# Fitting a minibinder to a head-tail adaptor protein

A tryptophan on a β-strand presents a broad aromatic surface on our target, a head-tail adaptor protein from Bacilli. Around it lie a proline, two aspartates and a helical patch of histidines and arginines. The binder is a helical miniprotein of 81 residues.

Target sequence: MGKRAPVNRKNKPIQFVKVELKKDEYGDRVPTDISIFDCWSEFFSQSLATKTSTIGTIYENTVFFNIDEHHRRRVDPSHKIIFDNERYEILDIDYRPTEHDVRITAKLVK

Starting binder: PISLKEFEEAAKKYFKKYGYSDYANDEELIKRMAKYGKEMRKNASPNAPLIVPPEDVYEFVKDKDPELYEKLGKIIEKDLQ

Predicted starting complex, target first:
Amino acid sequence: MGKRAPVNRKNKPIQFVKVELKKDEYGDRVPTDISIFDCWSEFFSQSLATKTSTIGTIYENTVFFNIDEHHRRRVDPSHKIIFDNERYEILDIDYRPTEHDVRITAKLVK
Amino acid sequence: PISLKEFEEAAKKYFKKYGYSDYANDEELIKRMAKYGKEMRKNASPNAPLIVPPEDVYEFVKDKDPELYEKLGKIIEKDLQ
């Protein structure tokens, strides 16, 4: 009993930015977000088991964004993700060729 | 509701902003991108940003529109070089 219609699970739009120091009109160097690209993503919070095993580590309270594999060359660990008006730092970029995607491990910046 | 014309403008804007500006005036391509951009967005929040990324359309149309799939594949391959 096979399902043949594809299901579009990437329904969360995200934006990748890089941060550059640019001079404002007063000569001060200020951090400025430069948009690199936007794309659709699949969003995952951590499972209960993962939340428990990551308490006290840098991976505590991390999330995953899965994006299409064809965005692979545009992402870099120094980039930030903007999602739902929140800012995330990238902890890991995992290219998954068998799934045809890139899984990004990210952490909310407070 | 978001009109197809709004999706056309979003596709043009994306092409101009993110390195696909050579294709932003290809009206037939833009109309096809808008059609699928609207279809892809149907499961998103109504307040989601209006985006039509060619890489995402490319994967979405793999089994739906072979002519567009081939054209987008050439566009994306050129951009990777």

All structures and outcomes here come from a structure prediction model rather than measurement, and real binding may differ.

At the start, the binder's first helix lies against the target strand from Ser35 to Asp38, and a binder loop covers target Pro13 and Trp40. Helices 4 and 5 face the target's His70, His71, Arg73 and Arg74. Each round mutates the best binder so far, called the parent, and is judged against it.

## Round 1: Tyr14→Phe and Tyr20→Phe

Binder Tyr14 hydrogen-bonds to the backbone of target Asp38, and binder Tyr20 to target Arg74. Changing both to phenylalanine keeps the rings and removes the hydroxyls.

This is predicted to diminish binding sharply, and the parent stays. The model cannot place the variant with confidence. At least one hydroxyl probably helps position the binder, but the pair does not reveal which.

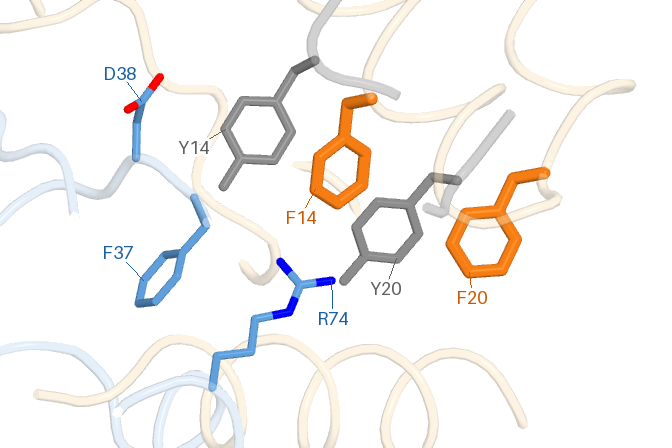
Tyr14→Phe and Tyr20→Phe overlaid on the parent's pose, with old side chains in gray, new ones in orange and target Phe37, Asp38 and Arg74 in blue. These views use one predicted model apiece and draw its polar contacts as dashes; a bond that most other predictions lack is treated as absent in the text.

## Round 2: Ala48→Gln, Glu55→Ile and Leu80→Gln

In the loop, Ala48 touches target Pro13. Glu55 in helix 4 lies against target His70 and His71 and forms a salt bridge with Arg74, while Leu80 in helix 5 meets target Arg73.

By the model, the variant is more likely to bind, and it becomes the parent. Gln48 keeps the proline contact and adds a hydrogen bond to target Asp84. Ile55 rests on target Asp68, His70 and His71, and Gln80 bonds to the His70 backbone. Removing a negative charge near Asp68 may outweigh the lost salt bridge, although no single mutation can take the credit.

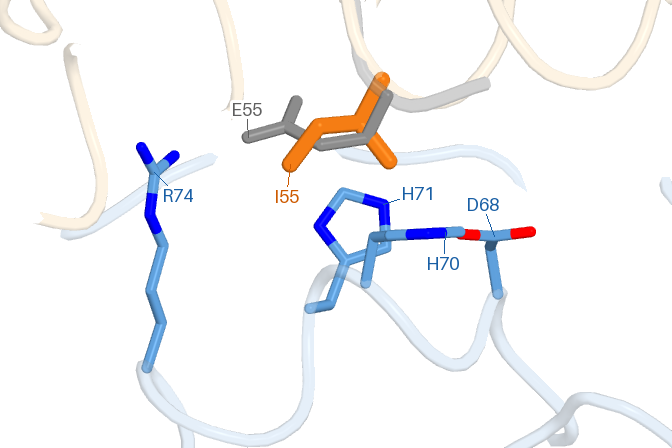
Glu55→Ile beside target Asp68, His70, His71 and Arg74.

## Round 3: Gln48→Ile, Ile51→Phe and Pro53→Asp

All three positions lie in the loop. Gln48 contacts target Pro13 and Asp84, Ile51 spans target Pro13, Asp38, Cys39 and Trp40, and Pro53 rests on the last two.

The combination is predicted to be very damaging and is dropped. Ile48 reaches Trp40 but loses the Asp84 bond, Phe51 keeps the same partners, and Asp53 only grazes target Phe37, Asp38 and His71. Trading proline's packing for a carboxylate near Asp38 is a plausible cause.

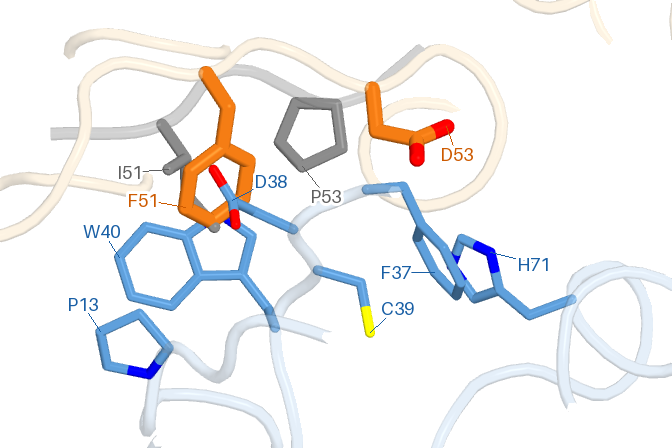
Ile51→Phe and Pro53→Asp with target Pro13, Phe37, Asp38, Cys39, Trp40 and His71.

## Round 4: Met40→Leu and Gln48→Lys

The binder's Met40, in helix 3, brushes the target's Asn8 and Trp40. Gln48 touches target Pro13 and bonds to Asp84.

The model rates this variant less likely to bind, so the parent remains. The binder shifts, and neither new residue holds a lasting contact. Lysine could in principle pair with Asp84, but here the loop appears to lose a foothold.

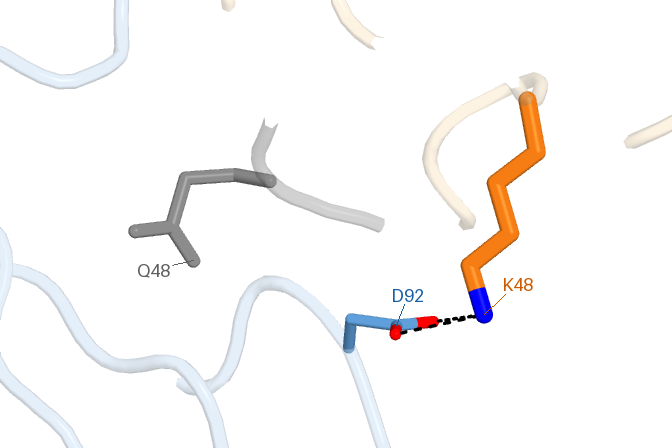
Gln48→Lys with target Asp92, the parent overlaid on the variant's pose.

## Round 5: Gln48→Phe, Asp56→Glu and Gln80→Leu

Asp56 in helix 4 sits against target Cys39 and Trp40, hydrogen-bonding to the Trp40 backbone and to His71. Gln48 bonds to target Asp84, and Gln80 to the backbone of target His70.

Predicted binding diminishes greatly, and the variant is set aside. Phe48 spreads over target Lys12, Pro13, Phe83 and Asp84, while Leu80 finds no stable partner. Glu56 keeps both hydrogen bonds, but binder Tyr58 and Glu59 lose their packing against target His70 and Asp68, respectively. Glutamate's extra methylene may push helix 4 outward.

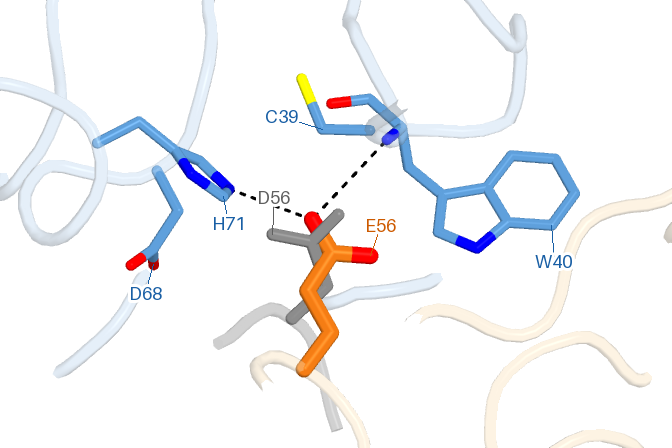
Asp56→Glu among target Cys39, Trp40, Asp68 and His71.

## Round 6: Tyr18→Glu, Asp56→Pro and Phe60→Arg

Tyr18 in helix 1 lies along target Ser35 to Asp38 and hydrogen-bonds to both ends of that stretch. In helix 4, Asp56 bonds to target Trp40 and His71, and Phe60 touches target Asn8.

Together these mutations are predicted to be severely damaging, and none is kept. No reliable complex emerges. Two hydrogen-bonding anchors are replaced at once, and proline may also distort the helix.

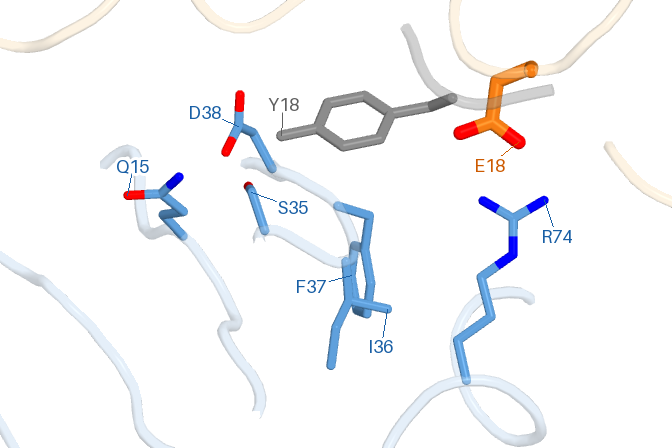
Tyr18→Glu overlaid on the parent's pose, with target Gln15, Ser35 to Asp38, and Arg74.

## Round 7: Asp56→Ser and Phe60→Glu

These mutations shorten Asp56, the partner of target Trp40 and His71, and put an acid where Phe60 meets target Asn8.

The variant is far less likely to bind, by the model, and the parent stands. Its placement is uncertain even with binder Tyr18 intact. Serine may be too short to bridge aspartate's partners, and Glu60 adds negative charge to a helix that passes target Asp68.

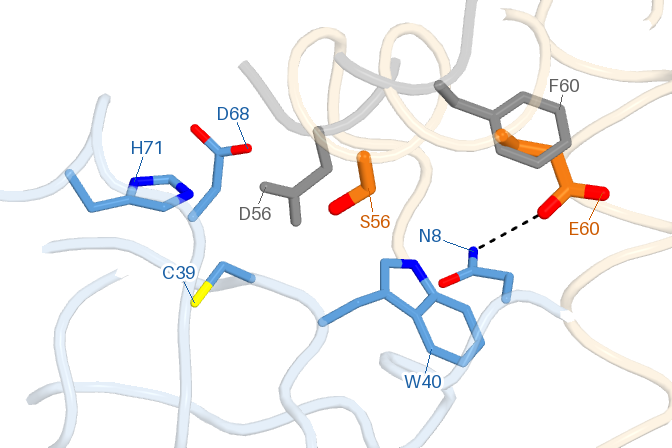
Asp56→Ser and Phe60→Glu with target Asn8, Cys39, Trp40, Asp68 and His71.

## Round 8: Asp56→Glu and Gln80→Asn

Asp56, bonded to target Trp40 and His71, gains a methylene. Gln80, bonded to the backbone of target His70, loses one.

The pair is predicted to diminish binding strongly and is discarded. The binder moves, and Asn80 has no persistent contact. Glu56 still touches Trp40 and bonds to His71, but loses the backbone bond. Binder Tyr58 and Glu59 lose their packing as in round 5, which strengthens the inference that glutamate is too long here.

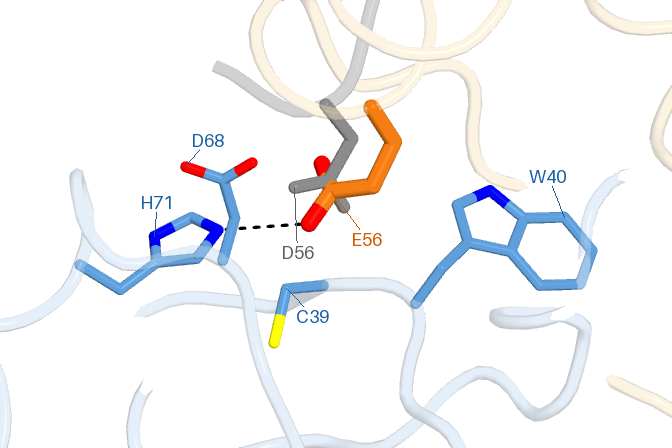
Asp56→Glu next to target Cys39, Trp40, Asp68 and His71.

## Round 9: Tyr18→Phe and Tyr58→Gln

Tyr18 hydrogen-bonds to target Ser35 and Asp38, while Tyr58 in helix 4 leans on target His70.

Binding becomes much less likely in the model, so both tyrosines stay. Phe18 covers the same strand without the hydrogen bonds. Gln58 disengages, and binder Gln80 loses its bond to His70. The cost could arise at either patch, or both.

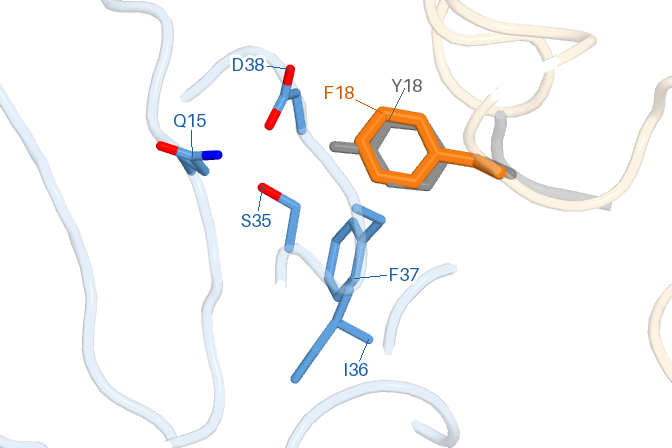
Tyr18→Phe with target Gln15 and Ser35 to Asp38.

## Round 10: Tyr14→Met and Gln80→Leu

Tyr14 lies against target Asp38 and bonds to its backbone. Gln80, which returns to its original leucine, bonds to the backbone of target His70.

These mutations are predicted to boost binding, and both enter the new parent. Met14 and Leu80 touch the same partners without hydrogen bonds. Meanwhile binder Tyr18 leaves target Ser35 and Ile36 and bonds to the Asp38 backbone and to His71. A flexible methionine may give Tyr18 room to take over the backbone bond, although its effect cannot be separated from that of Leu80.

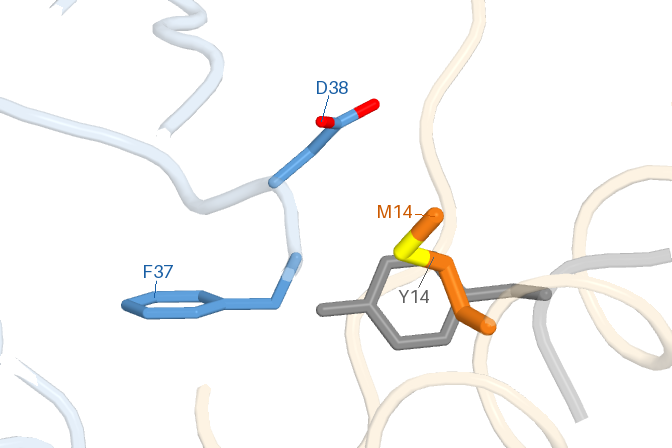
Tyr14→Met beside target Phe37 and Asp38.

## Round 11: Pro53→Asn and Phe60→Ala

In the new parent, Pro53 covers target Asp38, Cys39 and Trp40, whereas Phe60 only skims target Asn8.

The model predicts heavy damage to binding, and the parent is retained. Asn53 bonds to the Asp38 backbone and binder Lys17 gains a salt bridge with Asp38. However, proline's packing is gone, and binder Tyr18 loses hydrogen bonds to target His71 and Arg74. As in round 3, the loop may need proline's rigid shape, though Phe60 could also support the binder's fold.

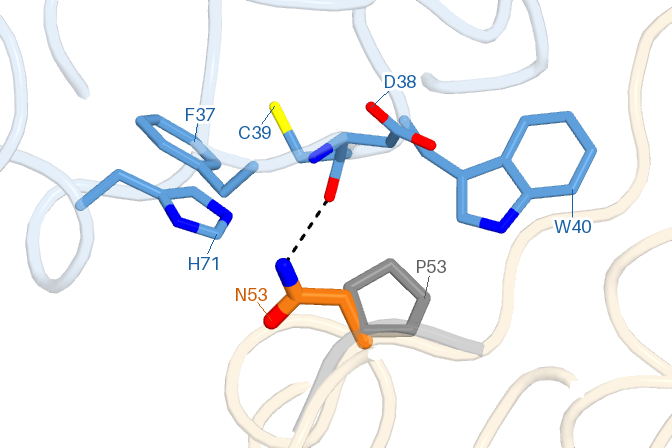
Pro53→Asn with target Phe37 to Trp40 and His71.

## Round 12: Asp56→Asn and Leu80→Arg

Asp56 bonds to the backbone of target Trp40 but lies near the negative charge of target Asp68. Leu80 rests on target His70.

This variant is less likely to bind, by the model, and is not carried forward. Asn56 keeps the backbone bond without the charge, and binder Tyr58 and Glu59 regain their packing. Arg80, however, sits near target Arg73, and repulsion there may outweigh any relief in helix 4.

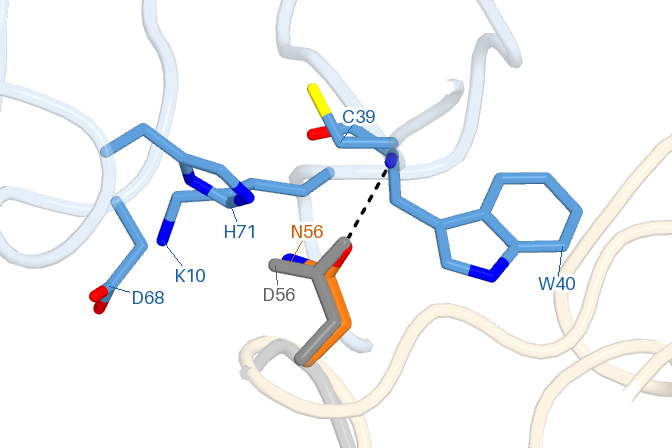
Asp56→Asn with target Lys10, Cys39, Trp40, Asp68 and His71.

## Round 13: Lys17→Ile, Tyr20→Lys and Arg41→Glu

Lys17 in helix 1 bonds to target Ser35 and touches Ile36. Tyr20, in the following loop, bonds to target Arg74, and Arg41 in helix 3 lightly contacts target Trp40.

The set is predicted to diminish binding steeply and is rejected. With no dependable placement, contacts cannot explain why. One suspect is the positive charge placed near Arg74, which also removes a hydroxyl lost in round 1.

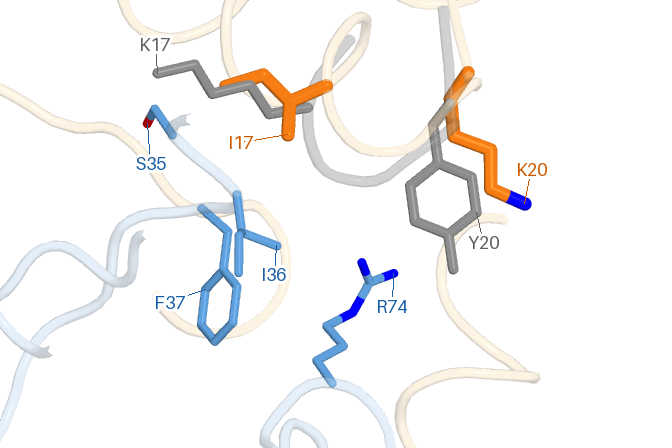
Lys17→Ile and Tyr20→Lys overlaid on the parent's pose, with target Ser35, Ile36, Phe37 and Arg74.

## Round 14: Ile51→Tyr and Ile55→Ser

Ile51 nestles against target Pro13, Asp38, Cys39 and Trp40, and Ile55 against target Asp68, His70 and His71.

By the model, the result is far less likely to bind, and both isoleucines remain. The variant has no convincing docked position. Tyrosine may be too bulky beside Trp40, while serine offers the histidines little surface.

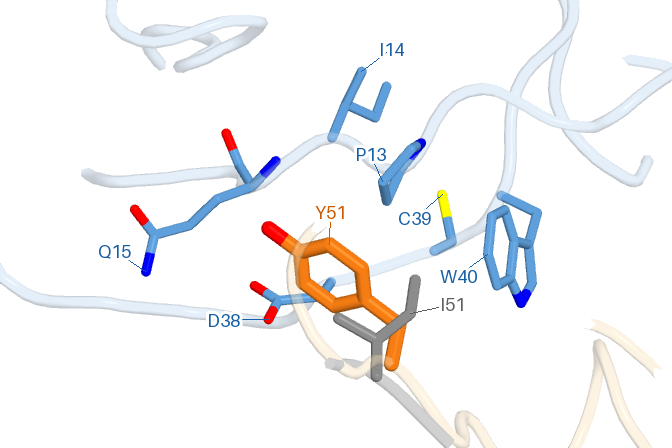
Ile51→Tyr overlaid on the parent's pose, with target Pro13 to Gln15 and Asp38 to Trp40.

## Round 15: Ile51→Met and Asp79→His

Ile51 occupies the patch around target Pro13 and Trp40. Asp79 in helix 5 forms a salt bridge with target Arg74.

The predicted effect is highly damaging, leaving the parent in place. Met51 keeps all four of isoleucine's partners, but His79 makes no sustained contact and binder Leu80 leaves target His70. Losing the salt bridge probably loosens helix 5, though methionine may also fit less snugly.

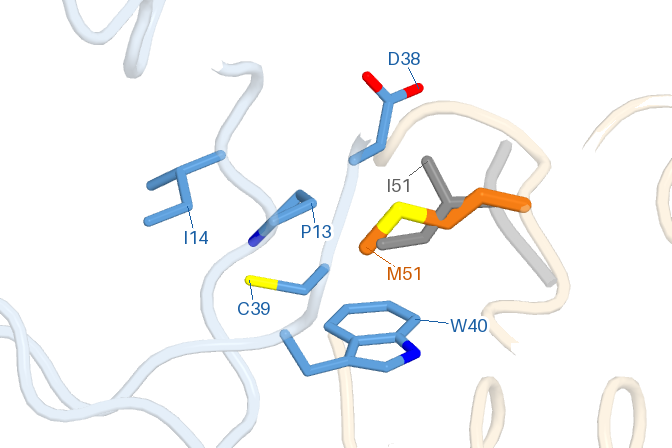
Ile51→Met with target Pro13, Ile14, Asp38, Cys39 and Trp40.

## Round 16: Lys17→Leu, Pro49→Asp and Ile55→Leu

Lys17 contacts target Ser35 and Ile36, the loop's Pro49 just reaches target Pro13, and Ile55 covers target Asp68, His70 and His71.

These mutations are predicted to diminish binding greatly, and none is adopted. The model finds no trustworthy arrangement, so the cause is open. The lost Ser35 bond, a floppier loop and altered branching at position 55 could each contribute.

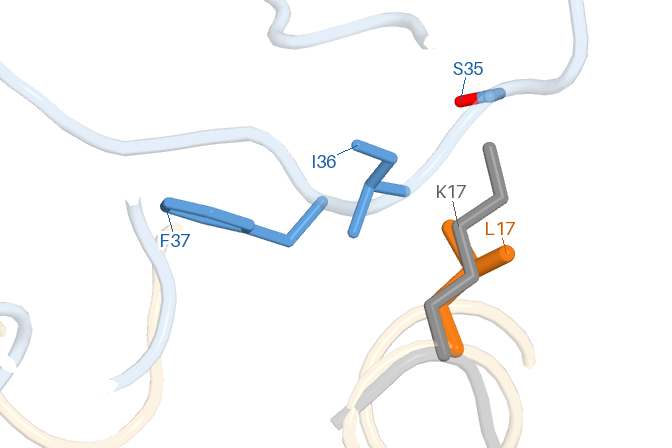
Lys17→Leu overlaid on the parent's pose, with target Ser35, Ile36 and Phe37.

## What the target wants from a binder

The best design is the parent from round 10, which the model finds far more likely to bind than the starting binder. It carries Tyr14→Met, Ala48→Gln and Glu55→Ile.

Final binder: PISLKEFEEAAKKMFKKYGYSDYANDEELIKRMAKYGKEMRKNASPNQPLIVPPIDVYEFVKDKDPELYEKLGKIIEKDLQ

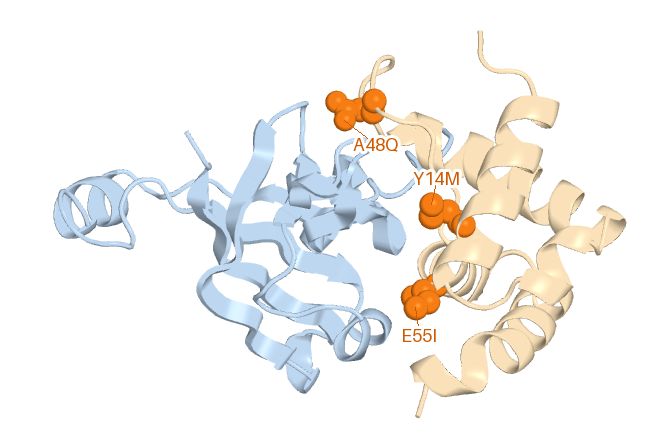
The final complex, with the target in pale blue, the binder in pale orange and side chains that differ from the start as orange spheres.

Because the mutations come in groups, preferences at single positions remain inferences. Over the target's Pro13 and Asp38 to Trp40, the predictions favor compact nonpolar packing from binder Ile51 and Pro53, flanked by Gln48 and Met14. They also favor nonpolar Ile55 and Leu80 against target His70.

The preferred polar contacts depend on reach. Binder Tyr18 links the target's Asp38 backbone to His71, Lys17 reaches target Ser35, and the short Asp56 meets the backbone of target Trp40. Target Arg74 is best served by a hydroxyl from binder Tyr20 and a carboxylate from Asp79.

The predictions argue against aromatic bulk at binder position 51, polar replacements for Pro53, a longer acid at 56, and positive charge facing target Arg73 or Arg74. They favor keeping the binder's Tyr58 and Phe60 too, despite their sparse final contacts. Overall, a new hydrogen bond appears to help only when the packing around it survives.